The target is a peroxiredoxin from Bacteroidota: MAKLTIGLSSGSIDKLTGAGVMMTGAAADDYEIEVYVLLTAARAFIKGNETLTDSVVEYPAHREYMIDKLNELNTPSWYEFFEQAKEFTDVKIYICSLAGKLWGGEKKEDFVDIVDGLCGIGQYLDAANEADLHINI

The starting binder is an antibody Fv: VH: QVQLVQSGAEVKKPGSSVKVSCKASGYISKMDYIHWVRQAPGQGLEWIGVIDLNEDLKAYNQKFKGRATITADKSTSTAYMELSSLRSEDTAVYYCARRKYVEGEFTRYFSVWGQGTLVTVSS VL: QIQLTQSPSSLSASVGDRVTITCSASSSLSYIYWYQQKPGKAPKAWIYKTSNLASGVPSRFSGSGSGTDYTLTISSLQPEDFATYYCQQNDTAPRTFGGGTKVEIK

In silico complex, binder last:
């Protein structure tokens, strides 16, 4: 079974939605997936923050347009894409400890239900070295 | 309230195939998926696979990959599970099941089950 | 795949007894799920995310545990509680179930 490792470096909805699309595509191709939530991305995974729509990286003046369009197209939220991937393949999501602490999360219970655990950066680097495909987004 | 209604019992010979249907009625959210689980007589439960009724995404337990085919007909809200090259050990009750979707809560347990379909493979 | 070992495989107890069923996993889990099944019927969701009772489940039932060791407890067994109880994990594909614990009333 092929392995995809994703390093998430951004918590903006455009980046997280893109990651979600990649994950569901990989699930359809029988990848197992490990996601490593780094630094600023960890903010989105704090319990309650998964619904925030306050940030996009590309074309920030089009934030409301993008949100409205995704809703019009009945597109799953980034969190719903991540949930979908976990339903259709083996997905593990880890919060790097420093990243979690930056946003007030210290224990697994501080994060959204899809989070499987905390990790150090060494675990991410090892996973990336062992993966058949590694993407940082 | 969603209900899952399955096709009737079947008696099959070894080497043949069976196709079980599972019709979902009532409200179905975009995040609802149909799982297939079987139970041999006097035995425990075994997960076969899952399908998205809306987007035709699917996944299989590796034990059944190559013999099980899960499909869906979105227009009738019906999922199907076909098992080929049947053996006597495939005799079981086959269930379809789904989780209840609750926005903002990630739950992965089967809260709604079909009534079960007995498939008997006699040599 | 993750193996779930339930103990005991069956038990007989009197009405009013405290009953404990265990589920041991071959690797650490985030959560365990429990189902009740009566003869000739589909399983019913009973306990989700280790300790939360499904709708309509009596308060005499409780769930606990972490890591690899989980329990379902009935504080005072009632006649309607005789059934087979299965644990389930969803941490690692394929989703797996325990072998079941049959609870019989003396």
């Amino acid at each position: 079974m092929a392995k995809l490792t994703i390093g998430l470096s951004s918590g903006s909805i455009d980046k997280l939605t893109g990651a979600g699309v990649m994950m569901t595509g990989a699930a359809a191709d029988d990848y197992e997936i490990e996601v490593y939530v780094l630094l600023t991305a960890a903010r989105a995974f704090i319990k309650g923050n998964e619904t925030l729509t306050d940030s996009v990286v590309e074309y920030p003046a089009h934030r409301e347009y993008m949100i409205d369009k995704l809703n019009e197209l009945n597109t799953p939220s980034w969190y719903e894409f991540f949930e979908q991937a976990k339903e259709f393949t083996d997905v593990k999501i880890y919060i790097c400890s420093l990243a979690g602490k930056l946003w007030g999360g210290e224990k697994k219970e501080d994060f959204v239900d899809i989070v499987d655990g905390l990790c150090g950066i060494g675990q991410y680097l090892d996973a990336a070295n062992e993966a058949d495909l590694h993407i940082n987004i | 309230q969603v209900q899952l209604v399955q096709s009737g019992a079947e008696v099959k010979k070894p080497g043949s195939s069976v196709k079980v249907s599972c019709k979902a009625s009532g409200y179905i959210s975009k995040m609802d998926y149909i799982h297939w689980v079987r139970q041999a007589p006097g035995q425990g439960l075994e997960w076969i696979g899952v399908i998205d009724l809306n987007e035709d995404l699917k996944a299989y337990n590796q034990k059944f990959k190559g013999r099980a085919t899960i499909t869906a007909d979105k227009s009738t809200s019906t999922a199907y599970m076909e098992l080929s090259s049947l053996r006597s050990e495939d005799t079981a009750v086959y269930y379809c099941a789904r989780r209840k979707y609750v926005e903002g809560e990630f739950t992965r347990y089967f809260s709604v089950w079909g009534q079960g379909t007995l498939v008997t493979v006699s040599s | 795949q993750i193996q779930l070992t339930q103990s005991p495989s069956s038990l007989s107890a009197s009405v009013g007894d405290r009953v404990t069923i265990t589920c041991s996993a071959s690797s650490s889990l985030s959560y365990i799920y429990w189902y009740q099944q009566k003869p000739g019927k589909a399983p019913k969701a009973w306990i989700y995310k280790t300790s939360n009772l499904a709708s309509g489940v009596p308060s005499r039932f409780s769930g606990s545990g972490s890591g690899t060791d989980y329990t379902l407890t009935i504080s005072s067994l009632q006649p309607e509680d005789f059934a087979t109880y299965y644990c389930q994990q969803n941490d690692t594909a394929p989703r797996t179930f325990g072998g079941g614990t049959k609870v019989e009333i003396k």

The site centres on an acidic target helix carrying Glu80, Glu83, Glu87 and Phe88, with loops nearby presenting Asp90, Asp113 and Asp116. Numbering is sequential along each chain, and residues without a heavy-chain or light-chain label are the target's. All structures and changes in binding here come from computation, and none has been measured.

Round 1 makes heavy-chain Y33W and L57N. The tyrosine rests against Glu87 and Phe88, the leucine against Ala28, Gln84 and Phe88. The pair is predicted to be neutral, so the starting antibody remains the working design. Tryptophan additionally reaches Glu83 and Gln84, while asparagine keeps only Phe88, so a gain may offset a loss.

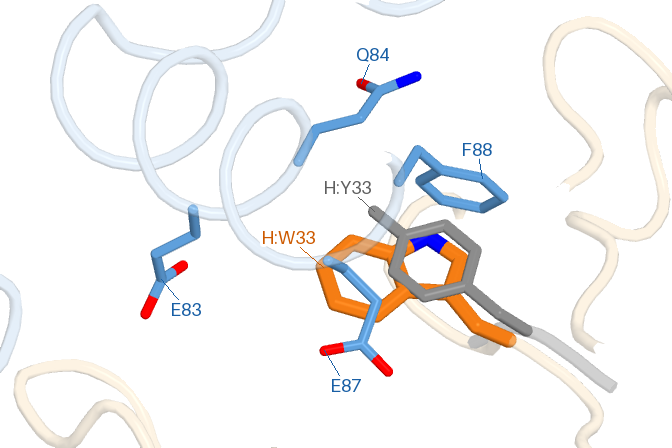
Heavy-chain Y33W beside Glu83, Gln84, Glu87 and Phe88, with the old side chain gray, the new one orange and target residues blue. In every panel, a dashed line is a polar contact in that particular model; the discussion ignores those that don't recur across predictions.

Round 2 pairs heavy-chain K58A and R108Y. The lysine grazes Phe88; the arginine forms a salt bridge with Glu87 and hydrogen-bonds to the backbone of Lys86, near that residue's positive charge. Predicted binding falls sharply. No reliable pose emerges, but losing the charge that pairs with Glu87 is a plausible cause.

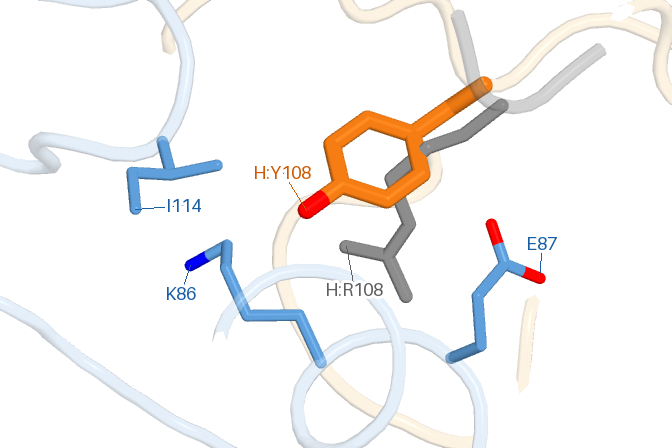
Heavy-chain R108Y with Lys86, Glu87 and Ile114.

In round 3, heavy-chain V50W replaces a valine lying against Phe88, and light-chain K49L replaces a lysine paired with Asp113. By the model, this variant is far less likely to bind. Its placement is uncertain, though tryptophan may crowd Phe88, and leucine cannot make a polar bond to Asp113.

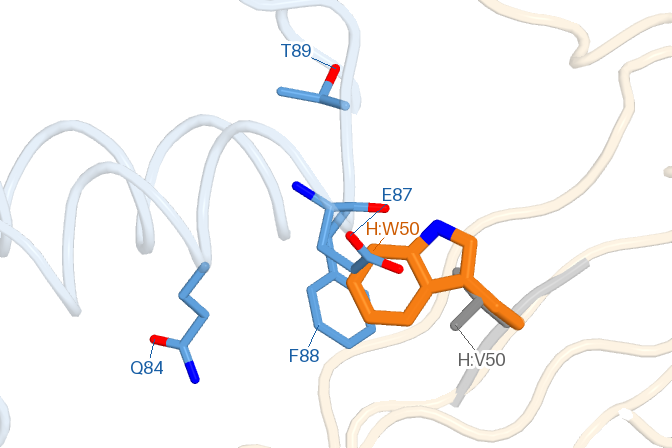
Heavy-chain V50W, laid onto the earlier pose, with Gln84, Glu87, Phe88 and Thr89.

Round 4 tries heavy-chain K30S and F106G. The lysine pairs with Glu80, and the phenylalanine lies across Glu83, Lys86, Asp113 and Ile114. The substitutions are predicted to diminish binding. The model settles on no pose; glycine may both give up packing and loosen CDR-H3.

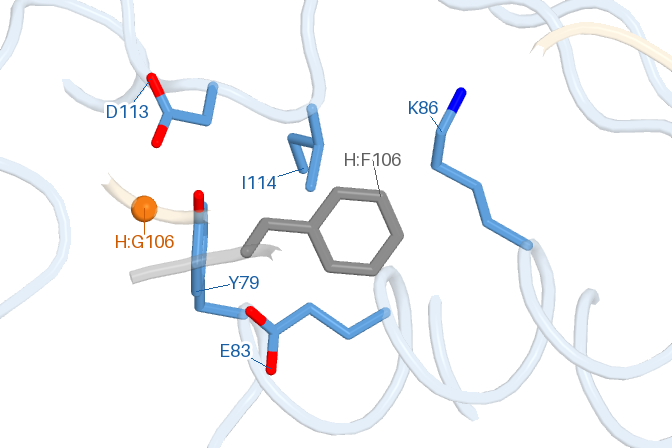
Heavy-chain F106G, laid onto the earlier pose, near Glu83, Lys86, Asp113 and Ile114.

Round 5 changes the same phenylalanine with heavy-chain F106Y, while heavy-chain Y33Q replaces the ring over Glu87 and Phe88. The prediction is strongly deleterious. There is no dependable structure, so lost aromatic cover on Phe88 and an awkwardly placed new hydroxyl are only candidate explanations.

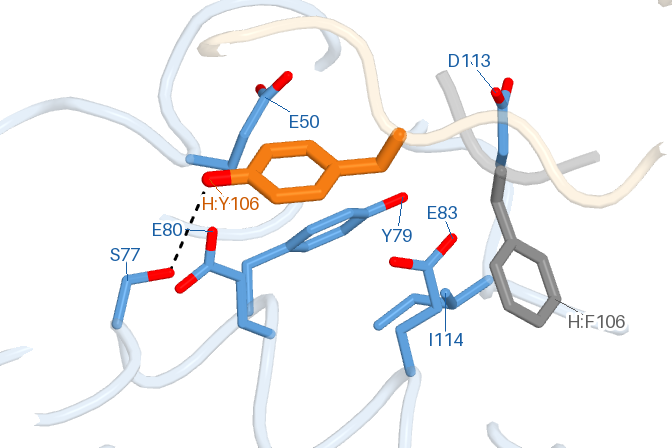
Heavy-chain F106Y among Glu50, Tyr79, Glu83 and Asp113.

Round 6 combines heavy-chain R99W with light-chain D91E. The arginine brushes Glu87; the aspartate sits near the like-charged Asp116 and hydrogen-bonds through its backbone to Lys92. Binding is predicted to be much diminished, with no clear pose. Trading a positive charge for bulk beside Glu87 may be responsible.

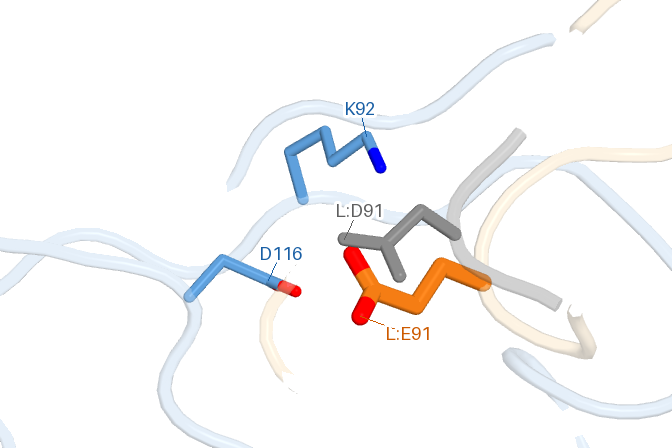
Light-chain D91E with Lys92 and Asp116.

Round 7, still from the starting antibody, makes heavy-chain Y101R and light-chain S30N. The tyrosine hydrogen-bonds to Glu80, and the serine only just reaches Lys108 and Asp116. The pair is predicted to boost binding and enters the working design. Arginine forms salt bridges with Glu80 and Glu83, asparagine settles against Lys108, and heavy-chain Lys30 leaves Glu80 for the Asn74 backbone. A positive charge probably suits these glutamates, a helical turn apart, though either substitution could contribute.

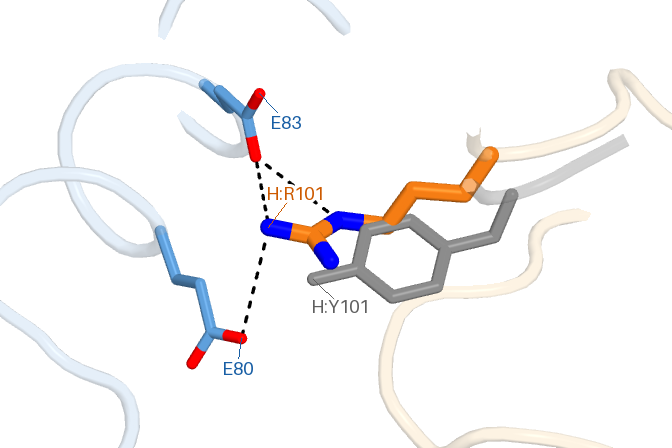
Heavy-chain Y101R with Glu80 and Glu83.

Round 8 introduces heavy-chain Y33F and L57M. The tyrosine over Glu87 and Phe88 now also hydrogen-bonds to Gln84, and the leucine touches Ala27, Ala28, Gln84 and Phe88. The model makes binding less likely. Phenylalanine preserves the packing without the hydrogen bond, and methionine extends to Thr24. The missing hydroxyl or methionine's flexibility could outweigh that extra reach.

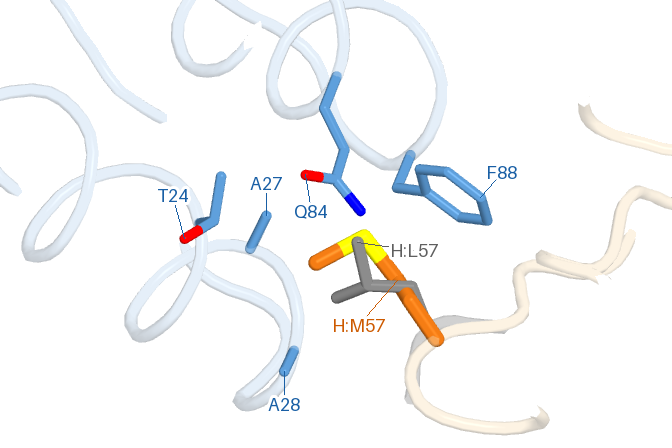
Heavy-chain L57M with Thr24, Ala27, Ala28, Gln84 and Phe88.

In round 9, heavy-chain R101H replaces the arginine bridging Glu80 and Glu83, and light-chain Y31Q replaces a tyrosine skimming Lys108. Predicted binding is about the same, and neither is kept. Glutamine finds no lasting partner, while histidine hydrogen-bonds to Glu80. Heavy-chain Lys30 regains its salt bridge to Glu80, perhaps compensating for the arginine.

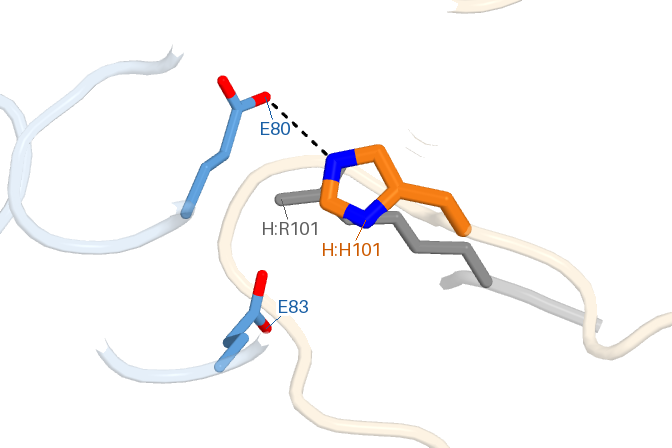
Heavy-chain R101H with Glu80 and Glu83.

Round 10 makes light-chain T92K and A93L in CDR-L3. Both old residues lightly touch Asp90, and the threonine also grazes Lys92. The change is predicted to be beneficial, and both are carried forward. Leucine lies against Thr89 and hydrogen-bonds through its backbone to Asp90, whereas the new lysine hardly engages. This suggests a better fit to the loop after the helix, although added positive charge may also help.

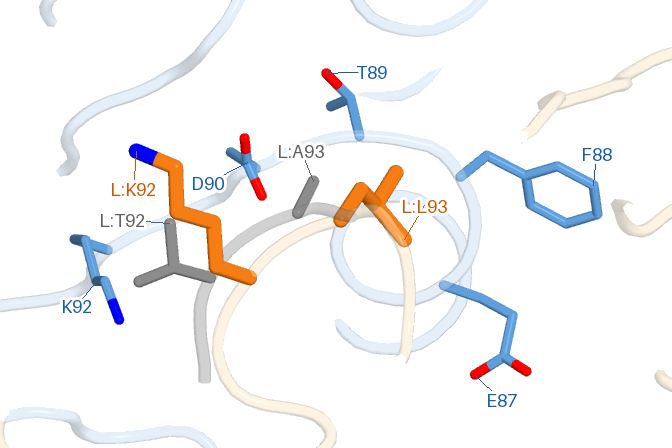
Light-chain A93L and T92K near Thr89, Asp90 and Lys92.

Round 11 alters two leucines: heavy-chain L57M, over Ala27, Ala28, Gln84 and Phe88, and light-chain L93V, at Thr89 and Asp90. Together they are predicted to be deleterious. Valine keeps the same partners, while methionine loses Ala27. Methionine has now featured in two setbacks, which casts suspicion on it without isolating it.

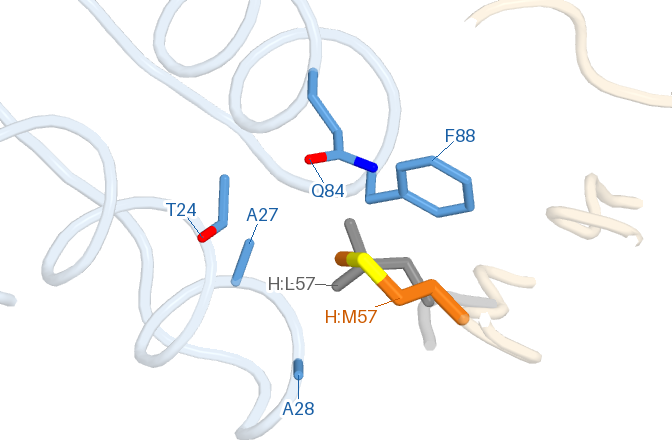
Heavy-chain L57M near Ala27, Ala28, Gln84 and Phe88.

Round 12 tries heavy-chain V50I and G104K, where valine meets Phe88 and glycine scarcely reaches Glu50. The prediction is neutral, and the working design stands. Isoleucine stays on Phe88, and lysine touches Thr51. Light-chain Lys92 gains a salt bridge to Asp90 as heavy-chain His35 loses its hydrogen bond to Glu87, possibly an even trade.

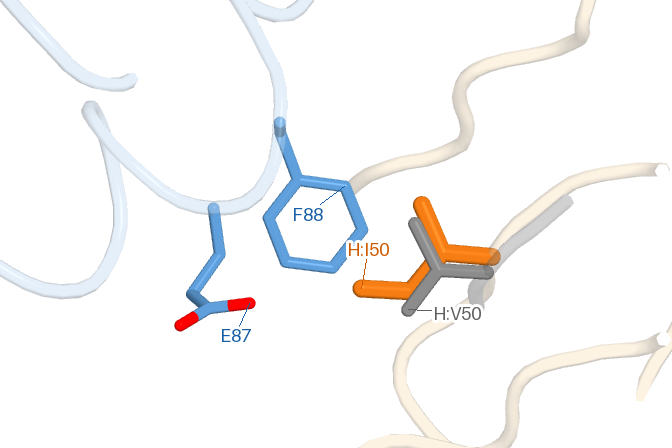
Heavy-chain V50I with Glu87 and Phe88.

Round 13 replaces two acids through heavy-chain D52M and E105K. The aspartate brushes Phe88, and the glutamate sits near the similarly charged Asp113. By the model, the variant is less likely to bind. Methionine meets Gln84 and Phe88, and lysine pairs with Glu50. Although heavy-chain Leu57 loses Ala27, these mostly attractive contacts do not explain the result.

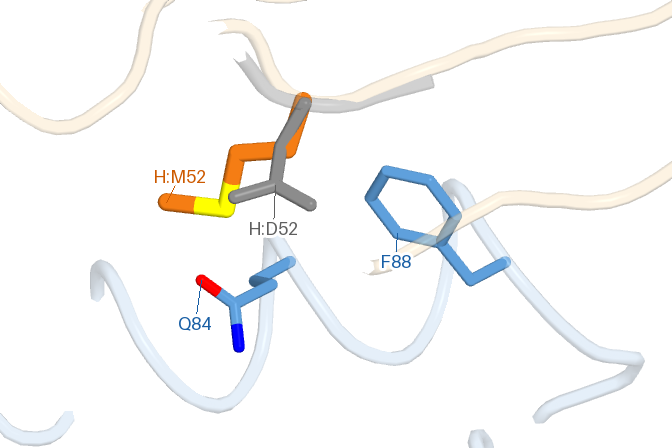
Heavy-chain D52M with Gln84 and Phe88.

Round 14 makes heavy-chain R101K, at the arginine spanning Glu80 and Glu83, and light-chain L93Y, at the leucine on Thr89 and Asp90. This is predicted to diminish binding. Tyrosine adds hydrogen bonds to the backbone of Glu87 and Phe88, but lysine holds only Glu80. Losing Glu83 may matter, yet the histidine variant tolerates that, so the tyrosine's bulk is also suspect.

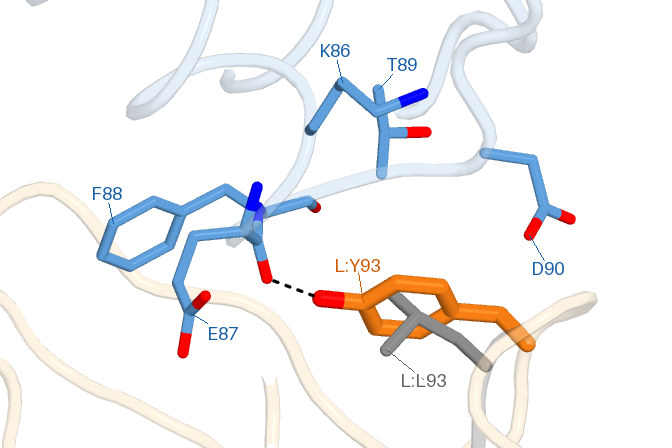
Light-chain L93Y beside Glu87, Phe88, Thr89 and Asp90.

Round 15 brings light-chain K49N and D91Y. The lysine pairs with Asp113; the aspartate lies near Asp116, its backbone bonded to Lys92. Predicted binding hardly moves, and neither is adopted. Asparagine hydrogen-bonds to Asp113, and tyrosine keeps the backbone bond while leaning on Lys92 and Asp116. Relieved repulsion may balance the lost salt bridge.

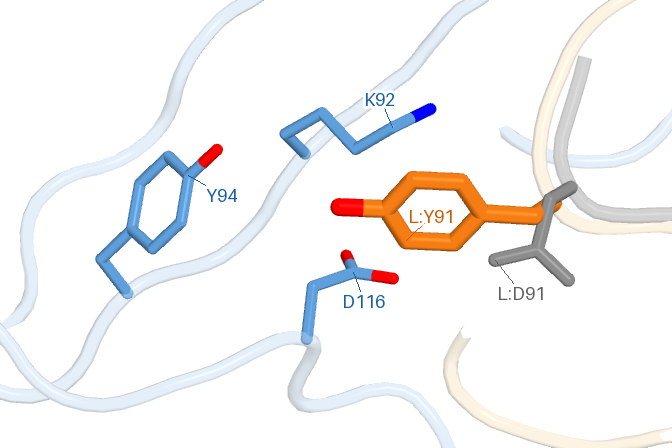
Light-chain D91Y with Lys92, Tyr94 and Asp116.

Round 16 makes heavy-chain E105H and F106L. The glutamate is close to Asp113, and the phenylalanine rests on Glu83 and Asp113. The substitutions are predicted to boost binding and join the working design. Histidine hydrogen-bonds to Glu50 and lies against Tyr79; leucine touches Glu83 and bonds to it through its backbone. Less negative charge and a smaller side chain probably let CDR-H3 seat better.

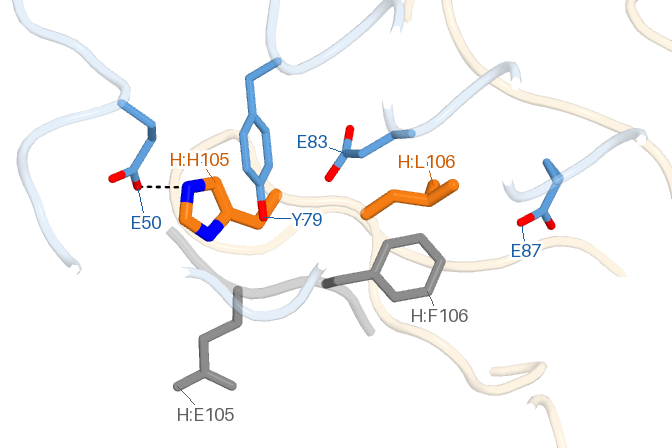
Heavy-chain F106L and E105H, with the old binder laid onto the new pose, near Glu50, Tyr79, Glu83 and Glu87.

Round 17 combines heavy-chain I51V, at an isoleucine grazing Phe88, with heavy-chain L106F, at the leucine on Glu83. The pair is predicted to be deleterious. Valine remains peripheral, while the restored phenylalanine loses Glu83 and finds no stable contact. That suggests the leucine matters in its own right, though an effect of valine cannot be excluded.

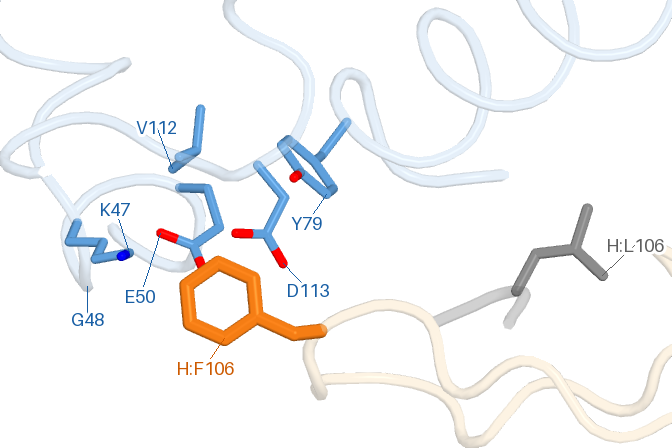
Heavy-chain L106F, with the old binder laid onto the new pose, near Lys47, Glu50, Tyr79 and Asp113.

The best design is that of round 16, carrying heavy-chain Y101R, E105H and F106L with light-chain S30N, T92K and A93L. Its interface is confidently modelled, and it is predicted to be far more likely to bind than the starting antibody.

Its sequence is: VH: QVQLVQSGAEVKKPGSSVKVSCKASGYISKMDYIHWVRQAPGQGLEWIGVIDLNEDLKAYNQKFKGRATITADKSTSTAYMELSSLRSEDTAVYYCARRKRVEGHLTRYFSVWGQGTLVTVSS VL: QIQLTQSPSSLSASVGDRVTITCSASSSLNYIYWYQQKPGKAPKAWIYKTSNLASGVPSRFSGSGSGTDYTLTISSLQPEDFATYYCQQNDKLPRTFGGGTKVEIK

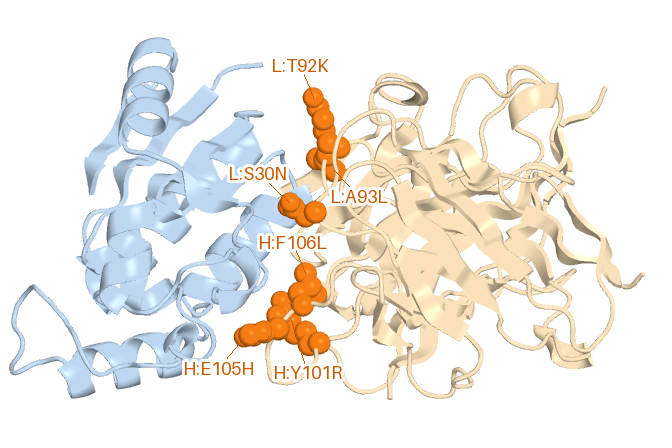
The whole final complex, with the target pale blue, the binder pale orange and side chains that differ from the start as orange spheres.

The predictions favor a binder built around Phe88 and Glu87. Heavy-chain Tyr33, Val50, Leu57 and Ala59 cover Phe88 with aromatic and modest aliphatic side chains. Glu87 takes salt bridges from heavy-chain Arg99 and Arg108 and light-chain Arg95, and a hydrogen bond from heavy-chain His35.

Around that core, they favor positive or hydrogen-bonding partners for the target's acids: arginine or perhaps histidine at heavy-chain 101, heavy-chain His105 toward Glu50, and light-chain Lys49 toward Asp113. Leucine suits heavy-chain 106 and light-chain 93, where packing comes with a backbone hydrogen bond.

Because the substitutions come in pairs, the cautions are tentative. The predictions argue against removing arginines around Glu87, and against tryptophan at heavy-chain 50, glutamine at heavy-chain 33 or methionine at heavy-chain 57. Extra contacts or positive charge alone do not reliably improve predicted binding.